User: The target is IrrE N-terminal-like domain-containing protein: MKKKEIFELAKKLATEYRSDPKRLAKELGIVVKYRSFNNHSGSCIRMNGKQLIVINTRMSTLKQLFVLAHEIAHLLLHPYEATIIRYFSFSESKIEFEANYFAVVFFSESEIEFEEDEEIKQLINNIIL

The starting antibody Fv, numbered sequentially along each chain, is: VH: EVKLEESGGGLVQPGGSMKLSCATSGFSRNYWKVDWVRQSPEKGLEWVAEIIVIFGVSATYYAESVKGRFTISRDDSKRRVYLQMNTLRAEDTGIYYCTGESPLISGFAYWGQGTLVTVSA VL: DVVMTQTPLSLPVSLGNQASISCRSSQSLLSYFGENFLHWYLQKPGQSPKLLIYKASNRLSGVPDRFSGSGSGTDFTLKISRVEAEDLGVYFCSQGYSDPSTFGSGTKLEIK

Computed backbone of the complex, before any changes:
């Protein structure tokens, strides 16, 4: 999948849903749950036409929003891979890059100040280069 | 609405330098992109260079024909993008446009009026 | 680089008649999501290019419905159902799918 394809999808959805990933999840019929974990940021699962995202509440509010958009991207861009996605330590994989790229572009129309989060800031630097 | 206006073109000798300016308005705070496109009778429309800015982080890209000779820069307080052109050649002659994107497409949705660059002995 | 081939290079047409312009790409422009990254521009005399049709078939707001785009993959067509004097100029196709973006050589629409 080319970056330009992901870019235009993310910008279209950002415009339609005002860069609000909670609105996007609701429109797509995705159930979003918030739970406390020790080991990962979030997960998504697609099974029998049902879509679930779980977000780790131990993250900052900014990170929770970013990870929500990231997991939505898996359900949109990686429908076969998303069937069993339950972990996150594969940050170098193509599908993780694509999900992060979607999330960055999805928020680009907003007033969110991601520069306050060093991890997200570093990720943005790695994505646009 | 995005608006773009080029300036700084003119006559220059081969090997000389010139700096083009693109006045911009209507861009989002956290994301924008400007592409320079040139037009000549011999090569038609040709992409030259790009600057993309996302959350204050920028990247620049250049056509092979101009790498090492052209540099994009920006001045956010003046809302301007610049194209510094060094070591100019006759084949760099043309009308230079700065262009912007829209939510509908990722490039060349909006065009300035163009500024003429003539590289001639 | 993706080569964009336009035909014809010059198109004389009588007012009120149909005009048809072909654009062919050396690679498919069809995305994973089923969109063609092919765009059409009109450059009127003394003006900069202006976007008419994006993603092969979508008219930009304010573009008359006598303009229509069609095609997919590598073969695309722009039609003007009834040419008017204001339609004069050079028509370009472009692709935005593969870097660098590239343009066709142009088709000059002339009134007979």
């Amino acid at each position: 999948m080319k970056k330009k394809e992901i870019f235009e999808l993310a910008k279209k959805l950002a415009t339609e849903y005002r860069s609000d990933p909670k609105r996007l999840a609701k429109e797509l019929g995705i159930v979003v749950k918030y739970r406390s974990f020790n080991n990962h940021s979030g997960s998504c699962i697609r099974m029998n036409g049902k879509q679930l995202i779980v977000i780790n509440t131990r993250m900052s509010t900014l990170k929770q929003l970013f990870v929500l958009a990231h997991e939505i991207a898996h359900l949109l861009l990686h429908p076969y891979e998303a069937t069993i996605i339950r972990y996150f330590s594969f940050s170098e994989s193509k599908i993780e890059f694509e999900a992060n790229y979607f999330a960055v572009v999805f928020f680009s129309e907003s007033e969110i100040e991601f520069e306050e989060d060093e991890e997200i800031k570093q990720l943005i630097n790695n994505i646009i280069l | 609405e995005v608006k773009l206006e080029e300036s700084g073109g003119g006559l220059v000798q081969p090997g000389g330098s010139m700096k083009l300016s693109c006045a911009t308005s209507g861009f989002s705070r956290n994301y924008w992109k400007v592409d320079w496109v040139r037009q000549s009778p011999e090569k038609g429309l040709e992409w030259v260079a790009e600057i993309i800015v996302i959350f204050g982080v920028s990247a620049t890209y250049y056509a092979e024909s101009v790498k090492g000779r052209f540099t994009i820069s920006r001045d956010d307080s003046k809302r301007r993008v610049y194209l510094q052109m060094n070591t100019l050649r006759a084949e760099d002659t043309g009308i230079y446009y700065c262009t912007g994107e829209s939510p509908l497409i990722s490039g060349f949705a909006y065009w300035g009026q163009g500024t003429l660059v003539t590289v001639s002995a | 680089d993706v080569v964009m081939t336009q035909t014809p290079l010059s198109l004389p047409v009588s007012l009120g008649n149909q005009a048809s312009i072909s654009c062919r790409s050396s690679q498919s422009l069809l995305s994973y999501f089923g969109e063609n990254f092919l765009h059409w521009y009109l450059q009127k005399p003394g003006q900069s290019p202006k976007l008419l049709i994006y993603k092969a078939s979508n008219r930009l707001s304010g573009v008359p419905d006598r303009f229509s785009g069609s095609g997919s993959g590598t073969d695309f067509t722009l039609k003007i159902s009834r040419v008017e004097a204001e339609d004069l100029g050079v028509y370009f196709c472009s692709q935005g799918y593969s870097d660098p973006s590239t343009f066709g050589s142009g088709t000059k629409l002339e009134i007979k």

Model: Every structure and binding effect discussed here is a computational prediction, not a measurement.

User: Is heavy-chain S106->N with light-chain G96->E harmful or helpful?

Model: Harmful, the predictions suggest. Heavy-chain S106 rests against target F7 and E8 and hydrogen-bonds to E8, while the backbone of light-chain G96 bonds to target K4. The variant cannot be placed reliably, so its contacts are unknown, though larger side chains may crowd these sites. The starting design remains the running best.

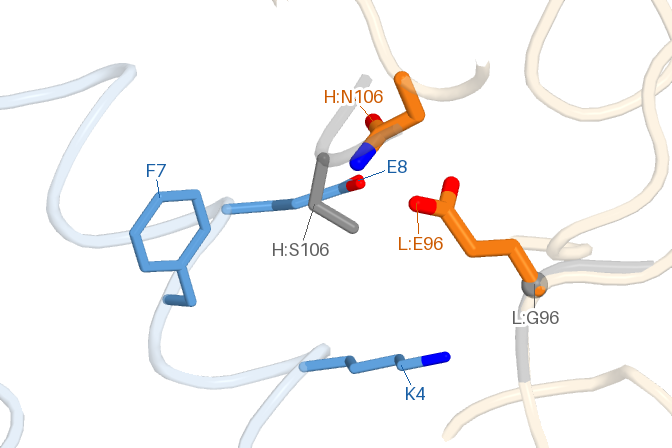
Heavy-chain S106->N and light-chain G96->E are overlaid on the earlier pose, with old side chains gray, new ones orange, and target K4, F7 and E8 blue. Dashes in these pictures mark polar contacts in a single prediction; only those that persist from model to model count as bonds in the text.

User: Does heavy-chain P103->Y with light-chain F37->H reduce affinity?

Model: Yes, predicted affinity drops sharply. Heavy-chain P103 only grazes target T15, but light-chain F37 lies across target K4, E5 and E8. No dependable pose emerges. The more polar histidine may cover that helix less well, or removing proline may loosen CDR-H3. Neither edit is kept.

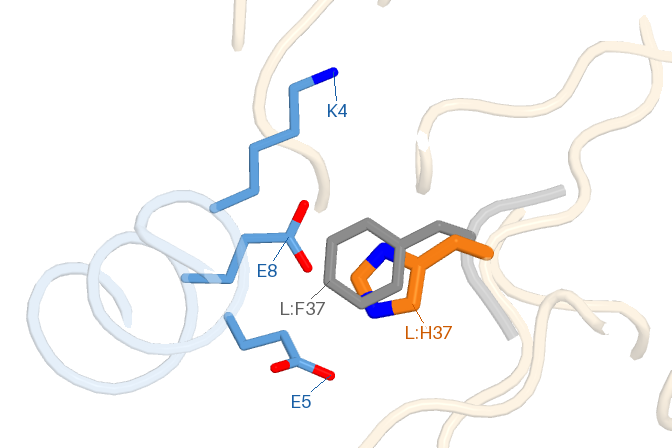
Light-chain F37->H is shown with target K4, E5 and E8.

User: Do heavy-chain N30->T and S106->T make the binder stick better?

Model: No, predicted binding worsens, so both are dropped. Heavy-chain N30 hydrogen-bonds to the backbones of target S110 and I112, whereas the shorter threonine reaches only S110. Heavy-chain T106 keeps the side-chain bond to target E8 but loses the backbone one. Either loss could contribute.

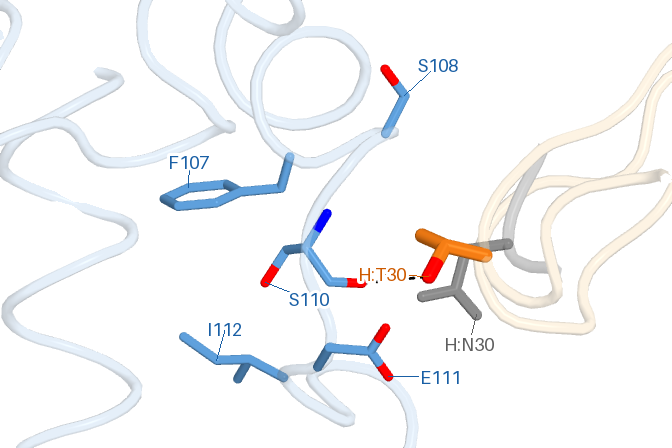
Heavy-chain N30->T is shown with target S108, S110 and I112.

User: What do heavy-chain V57->E and S58->F do to binding?

Model: They greatly weaken predicted binding and are discarded. Heavy-chain V57 nestles against target I124, N125 and I128, while heavy-chain S58 hardly reaches I128. The new arrangement is uncertain. Glutamate may suit that largely nonpolar patch poorly, but its effect cannot be separated from the added phenylalanine's.

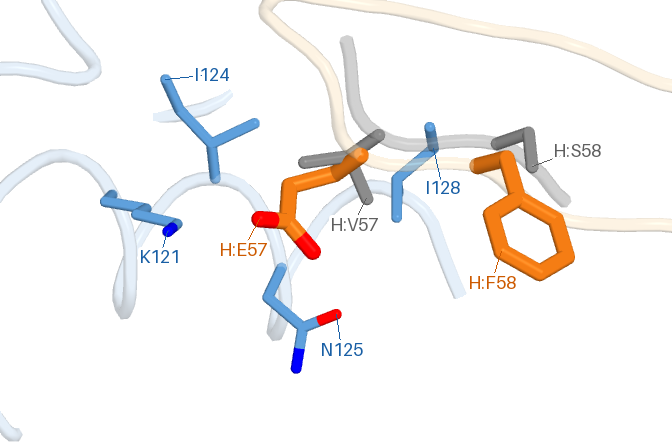
Heavy-chain V57->E and S58->F appear beside target K121, I124, N125 and I128.

User: What's the effect of heavy-chain S28->G, R29->F and Y31->F with light-chain Y32->D?

Model: Negative, and strongly so in the predictions. In the running best, heavy-chain S28 hydrogen-bonds to target E109, heavy-chain R29 skims an acidic stretch, and heavy-chain Y31 leans on target F7 and S108. Light-chain Y32 meets target M1 and E5, where aspartate might be repelled. With no trustworthy pose the cause stays open, and all four are dropped.

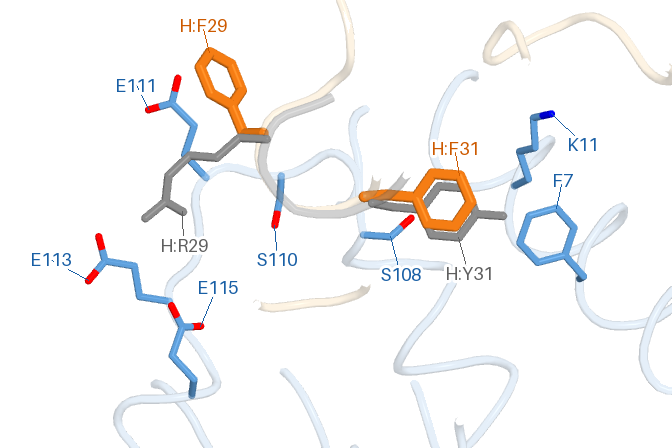
Heavy-chain Y31->F and R29->F are shown with target F7, S108, E111, E113 and E115.

User: Is heavy-chain L104->A harmful or helpful?

Model: Helpful, by prediction, and this becomes the running best. The leucine only brushes target E8, and alanine has no steady contact, so local contacts do not explain the gain. Elsewhere, heavy-chain R29 picks up target E111 and heavy-chain F55 picks up target I112, although heavy-chain E101 approaches the like-charged target E8. Trimming CDR-H3 may let the interface settle differently.

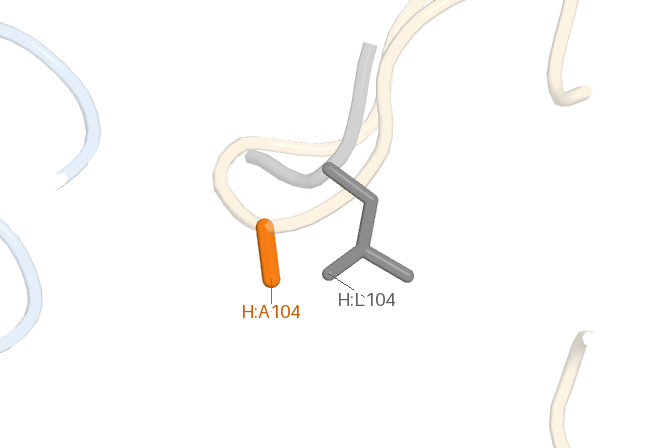
Heavy-chain L104->A is shown with the old binder overlaid on the new pose.

User: Does heavy-chain V57->R with light-chain Y97->R reduce affinity?

Model: Yes, computed affinity falls steeply, and the running best stands. Heavy-chain V57 sits against target I124, N125 and I128. Light-chain Y97 contacts target K2 and E5 and hydrogen-bonds to E5. The variant has no reliable placement. Replacing that ring with a positive charge near target K2 could be costly, but this step isolates neither edit.

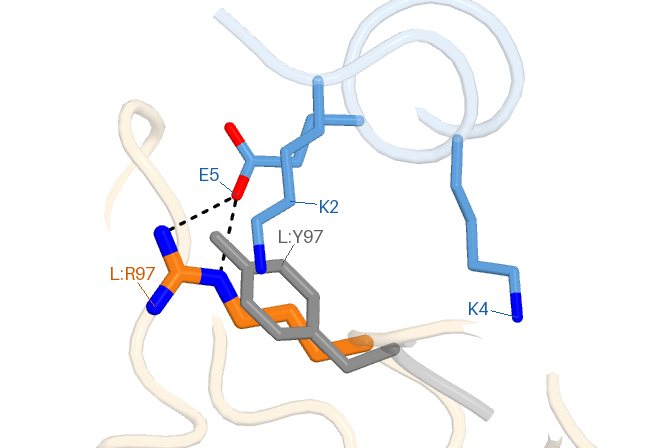
Light-chain Y97->R appears beside target K2, K4 and E5.

User: Do heavy-chain I54->G, F55->Y and E101->R with light-chain G96->Q make the binder stick better?

Model: No, modelled binding is far worse, and none is kept. Heavy-chain F55 occupies a mostly hydrophobic site formed by target V104, F107, S108, I112, F114 and I124, where a hydroxyl may fit badly. The edits also remove heavy-chain I54, which touches target I128, and reverse the charge that pairs with target K11. Light-chain G96 scarcely meets target K4 here. No convincing pose shows which change matters.

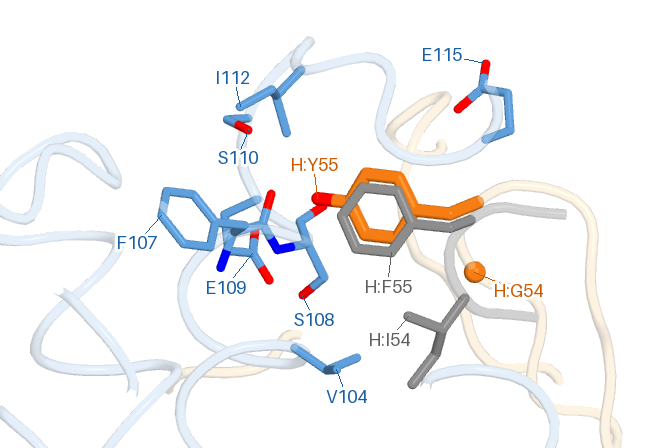
Heavy-chain F55->Y and I54->G are overlaid on the earlier pose near target V104, F107, S108 and I112.

User: What do heavy-chain V57->R and S102->G with light-chain E35->L and S98->G do to binding?

Model: They strengthen predicted binding, and all four join the running best. Heavy-chain R57 retains contact with target I124 and N125 and adds hydrogen bonds to the backbones of I124, N125 and I127, a natural role for arginine's long reach and multiple donors. Heavy-chain G102 turns a faint contact with target K11 into a backbone hydrogen bond.

Light-chain L35 lies against target E8 and K12, where glutamate had no steady contact, perhaps because E8 repelled it. Light-chain position 98 stays marginal. Elsewhere, heavy-chain I52 and I54 gain target L129, while some contacts with target I128 disappear. No single edit can take the credit, but V57->R is evidently tolerated in this company.

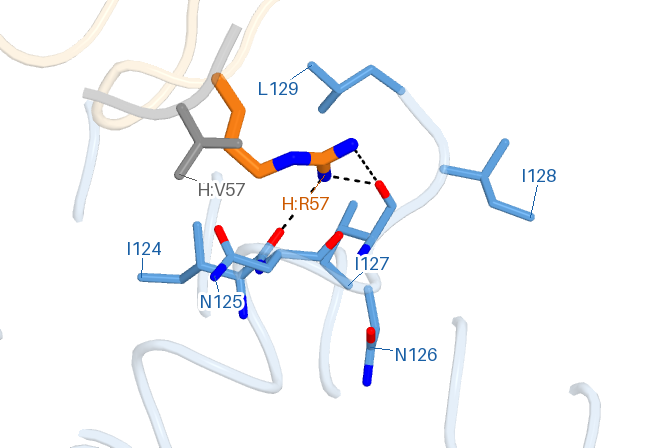
Heavy-chain V57->R is shown with target I124 through L129.

User: What's the effect of heavy-chain G102->N with light-chain Y32->S?

Model: Negative, as computed, so both are dropped. Heavy-chain N102 loses glycine's backbone bond to target K11, and heavy-chain A104 loses its bond to target E109. Light-chain S32 gives up target M1 but adds a hydrogen bond to target E5, which apparently does not offset the losses.

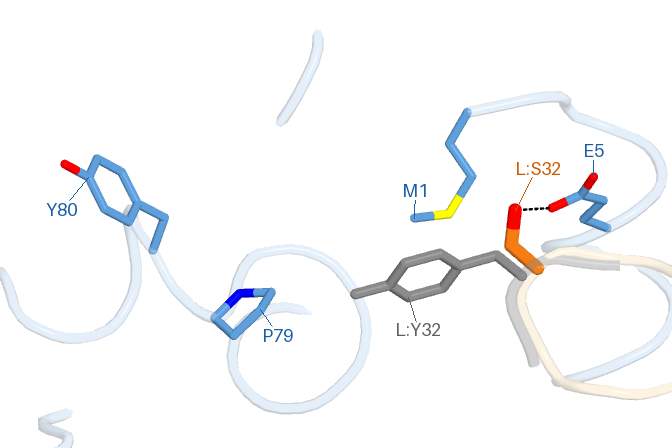
Light-chain Y32->S appears with target M1, E5, P79 and Y80.

User: Is heavy-chain A59->R with light-chain D99->T harmful or helpful?

Model: Very harmful, the predictions suggest. Heavy-chain A59 rests on target L129, whereas arginine touches target I128 and brings a like charge near target K3. Light-chain T99 loses aspartate's salt bridge to target K4. Both changes plausibly match the target's lysine-rich N-terminus less well, and neither is retained.

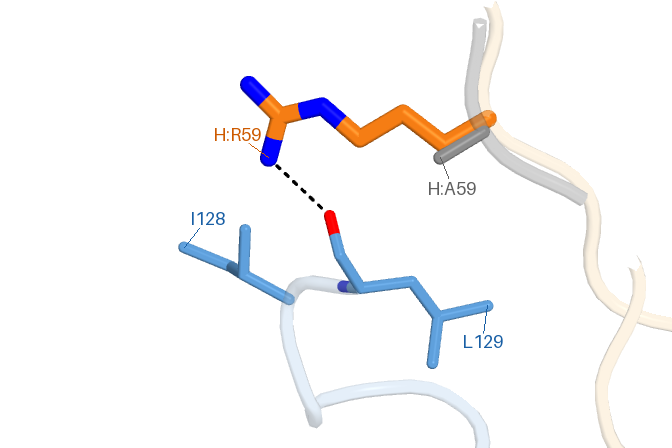
Heavy-chain A59->R is shown beside target I128 and L129.

User: Do heavy-chain G102->T and A104->S with light-chain Y32->K and G98->S reduce affinity?

Model: Yes, expected affinity decreases greatly, leaving the running best unchanged. Heavy-chain T102 keeps the backbone bond to target K11, but heavy-chain S104 loses the one to target E109. Light-chain K32 only grazes tyrosine's partners, target M1 and E5, and light-chain position 98 remains peripheral. Heavy-chain R57 also loses its bonds to target I124 and I127, suggesting a shift that spreads beyond the edited sites.

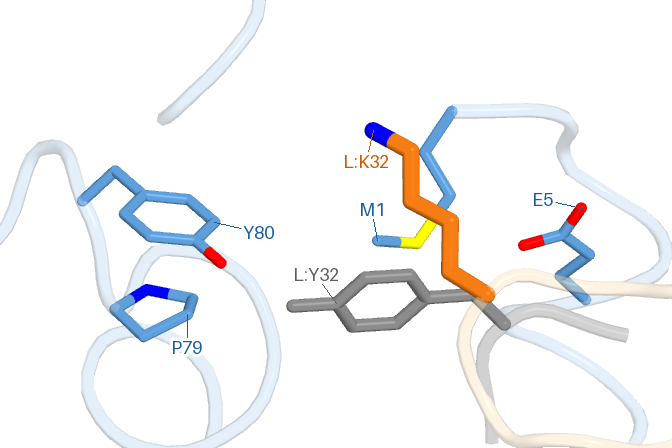
Light-chain Y32->K is shown with target M1, E5, P79 and Y80.

User: Does heavy-chain R29->P with light-chain Y32->K make the binder stick better?

Model: Yes, predicted binding improves, and both enter the running best. The contacts do not explain why. Proline gives up arginine's contact with target E111 and salt bridge to target E113. Lysine lies against target E5 but loses tyrosine's backbone bond there and its contact with target M1. Proline might stiffen CDR-H1, and lysine might complement E5's charge, although Y32->K also features in the previous, much poorer step.

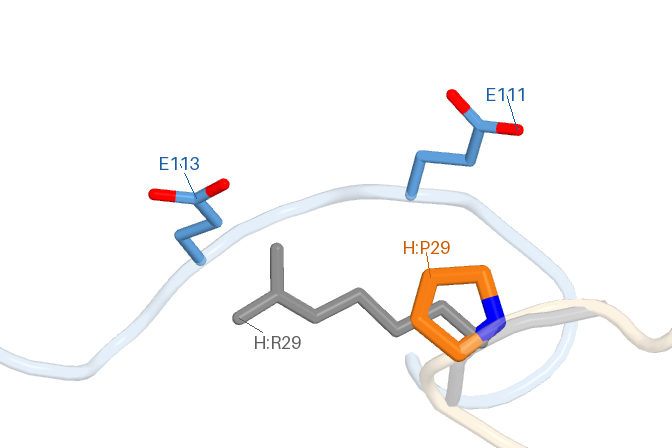
Heavy-chain R29->P appears beside target E111 and E113.

User: What does heavy-chain N30->S do to binding?

Model: It severely weakens modelled binding and is rejected. Heavy-chain N30 touches target S108 and bridges the backbones of target S110 and I112. With serine, no credible pose remains. This lone edit isolates the position: asparagine's amide probably offers a reach and bonding pattern that a short hydroxyl cannot, consistent with threonine's earlier loss of one bond.

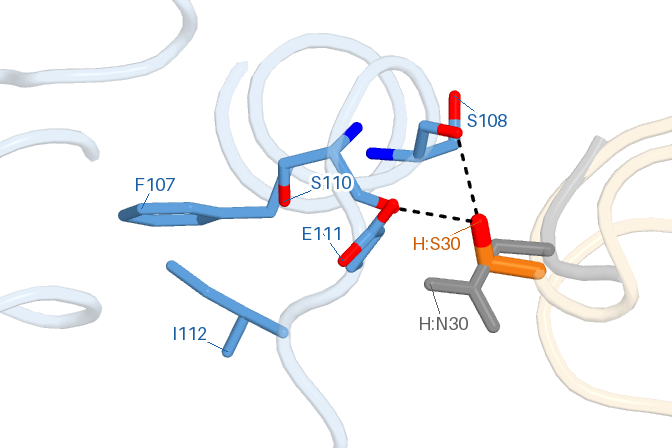
Heavy-chain N30->S is shown with target S108, S110 and I112.

User: What's the effect of heavy-chain Y31->T with light-chain G96->I?

Model: Negative, by a wide predicted margin, so neither stays. Heavy-chain Y31 covers target F7 and S108, and light-chain G96 bonds through its backbone to target K4. The new contacts cannot be assigned with confidence. Threonine may be too small to replace the ring, or isoleucine too bulky for glycine's place.

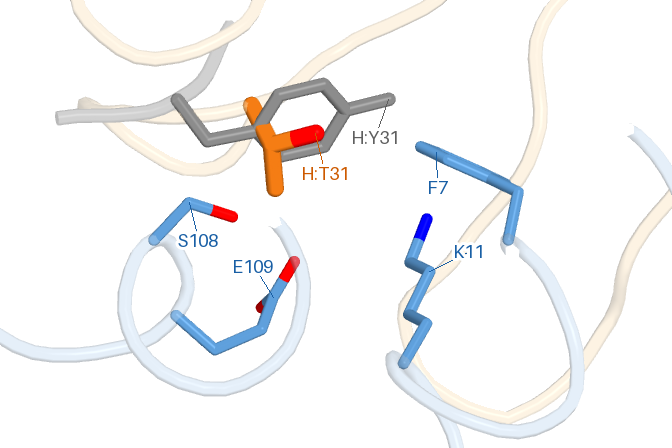
Heavy-chain Y31->T appears with target F7, K11, S108 and E109.

User: Is heavy-chain S106->T with light-chain F33->L, L35->E and G96->D harmful or helpful?

Model: Markedly harmful, by prediction, and all are dropped. Light-chain L33 keeps target M1, E5 and L9 but misses L77, while light-chain E35 largely loses leucine's contact with target E8 and K12. Light-chain D96 preserves the backbone bond to target K4, and heavy-chain T106 keeps its bond to target E8 while adding contacts. Shorter reach and an acid near E8 may contribute, though heavy-chain packing also shifts elsewhere.

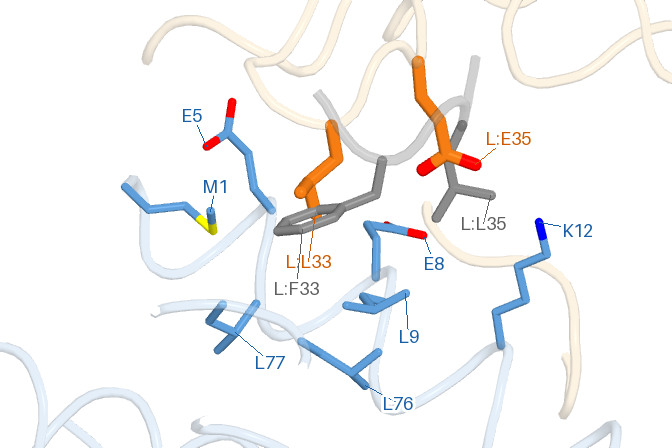
Light-chain F33->L and L35->E are shown with target M1, E5, E8, L9, K12 and L77.

User: Which design is best overall?

Model: The one carrying heavy-chain R29->P, V57->R, S102->G and L104->A with light-chain Y32->K, E35->L and S98->G. It is predicted to bind far better than the start, with a confidently modelled interface.

Its sequence is: VH: EVKLEESGGGLVQPGGSMKLSCATSGFSPNYWKVDWVRQSPEKGLEWVAEIIVIFGRSATYYAESVKGRFTISRDDSKRRVYLQMNTLRAEDTGIYYCTGEGPAISGFAYWGQGTLVTVSA VL: DVVMTQTPLSLPVSLGNQASISCRSSQSLLSKFGLNFLHWYLQKPGQSPKLLIYKASNRLSGVPDRFSGSGSGTDFTLKISRVEAEDLGVYFCSQGYGDPSTFGSGTKLEIK

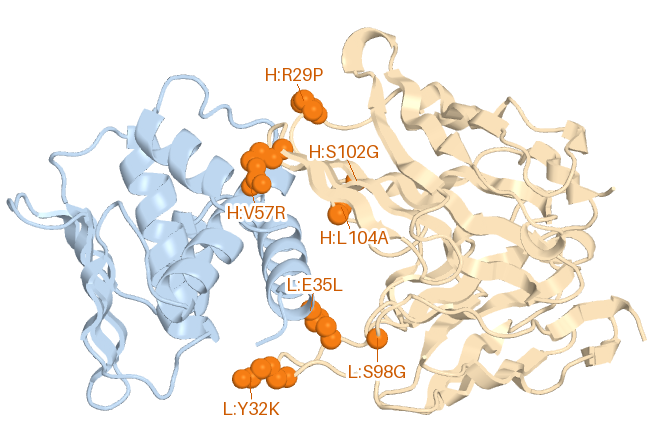
The final complex shows the target in pale blue, the binder in pale orange, and side chains that differ from the start as orange spheres.

User: What does this target want from a binder?

Model: On the heavy chain, the predictions favor asparagine at 30 to bond with the target's backbone, and alanine over leucine at 104. Only these preferences come from isolated edits, and the rest are inferred from contacts and grouped changes. They point to aromatic rings at heavy-chain 31 and 55, and nonpolar side chains at heavy-chain 52, 54 and 59 around target L129. Hydrogen bonds come from heavy-chain R57 to the target's C-terminal backbone, and from the small heavy-chain G102 and S106 to target K11 and E8.

Along the target's first helix, the predictions favor rings at light-chain 33, 37 and 97, leucine at 35 and glycine at 96. Light-chain K55 and D99 supply opposite charges for target E8 and K4, respectively. The predictions argue against shortening heavy-chain N30, enlarging heavy-chain S106 or light-chain G96, replacing those rings, and adding like charges beside target K3 or E8.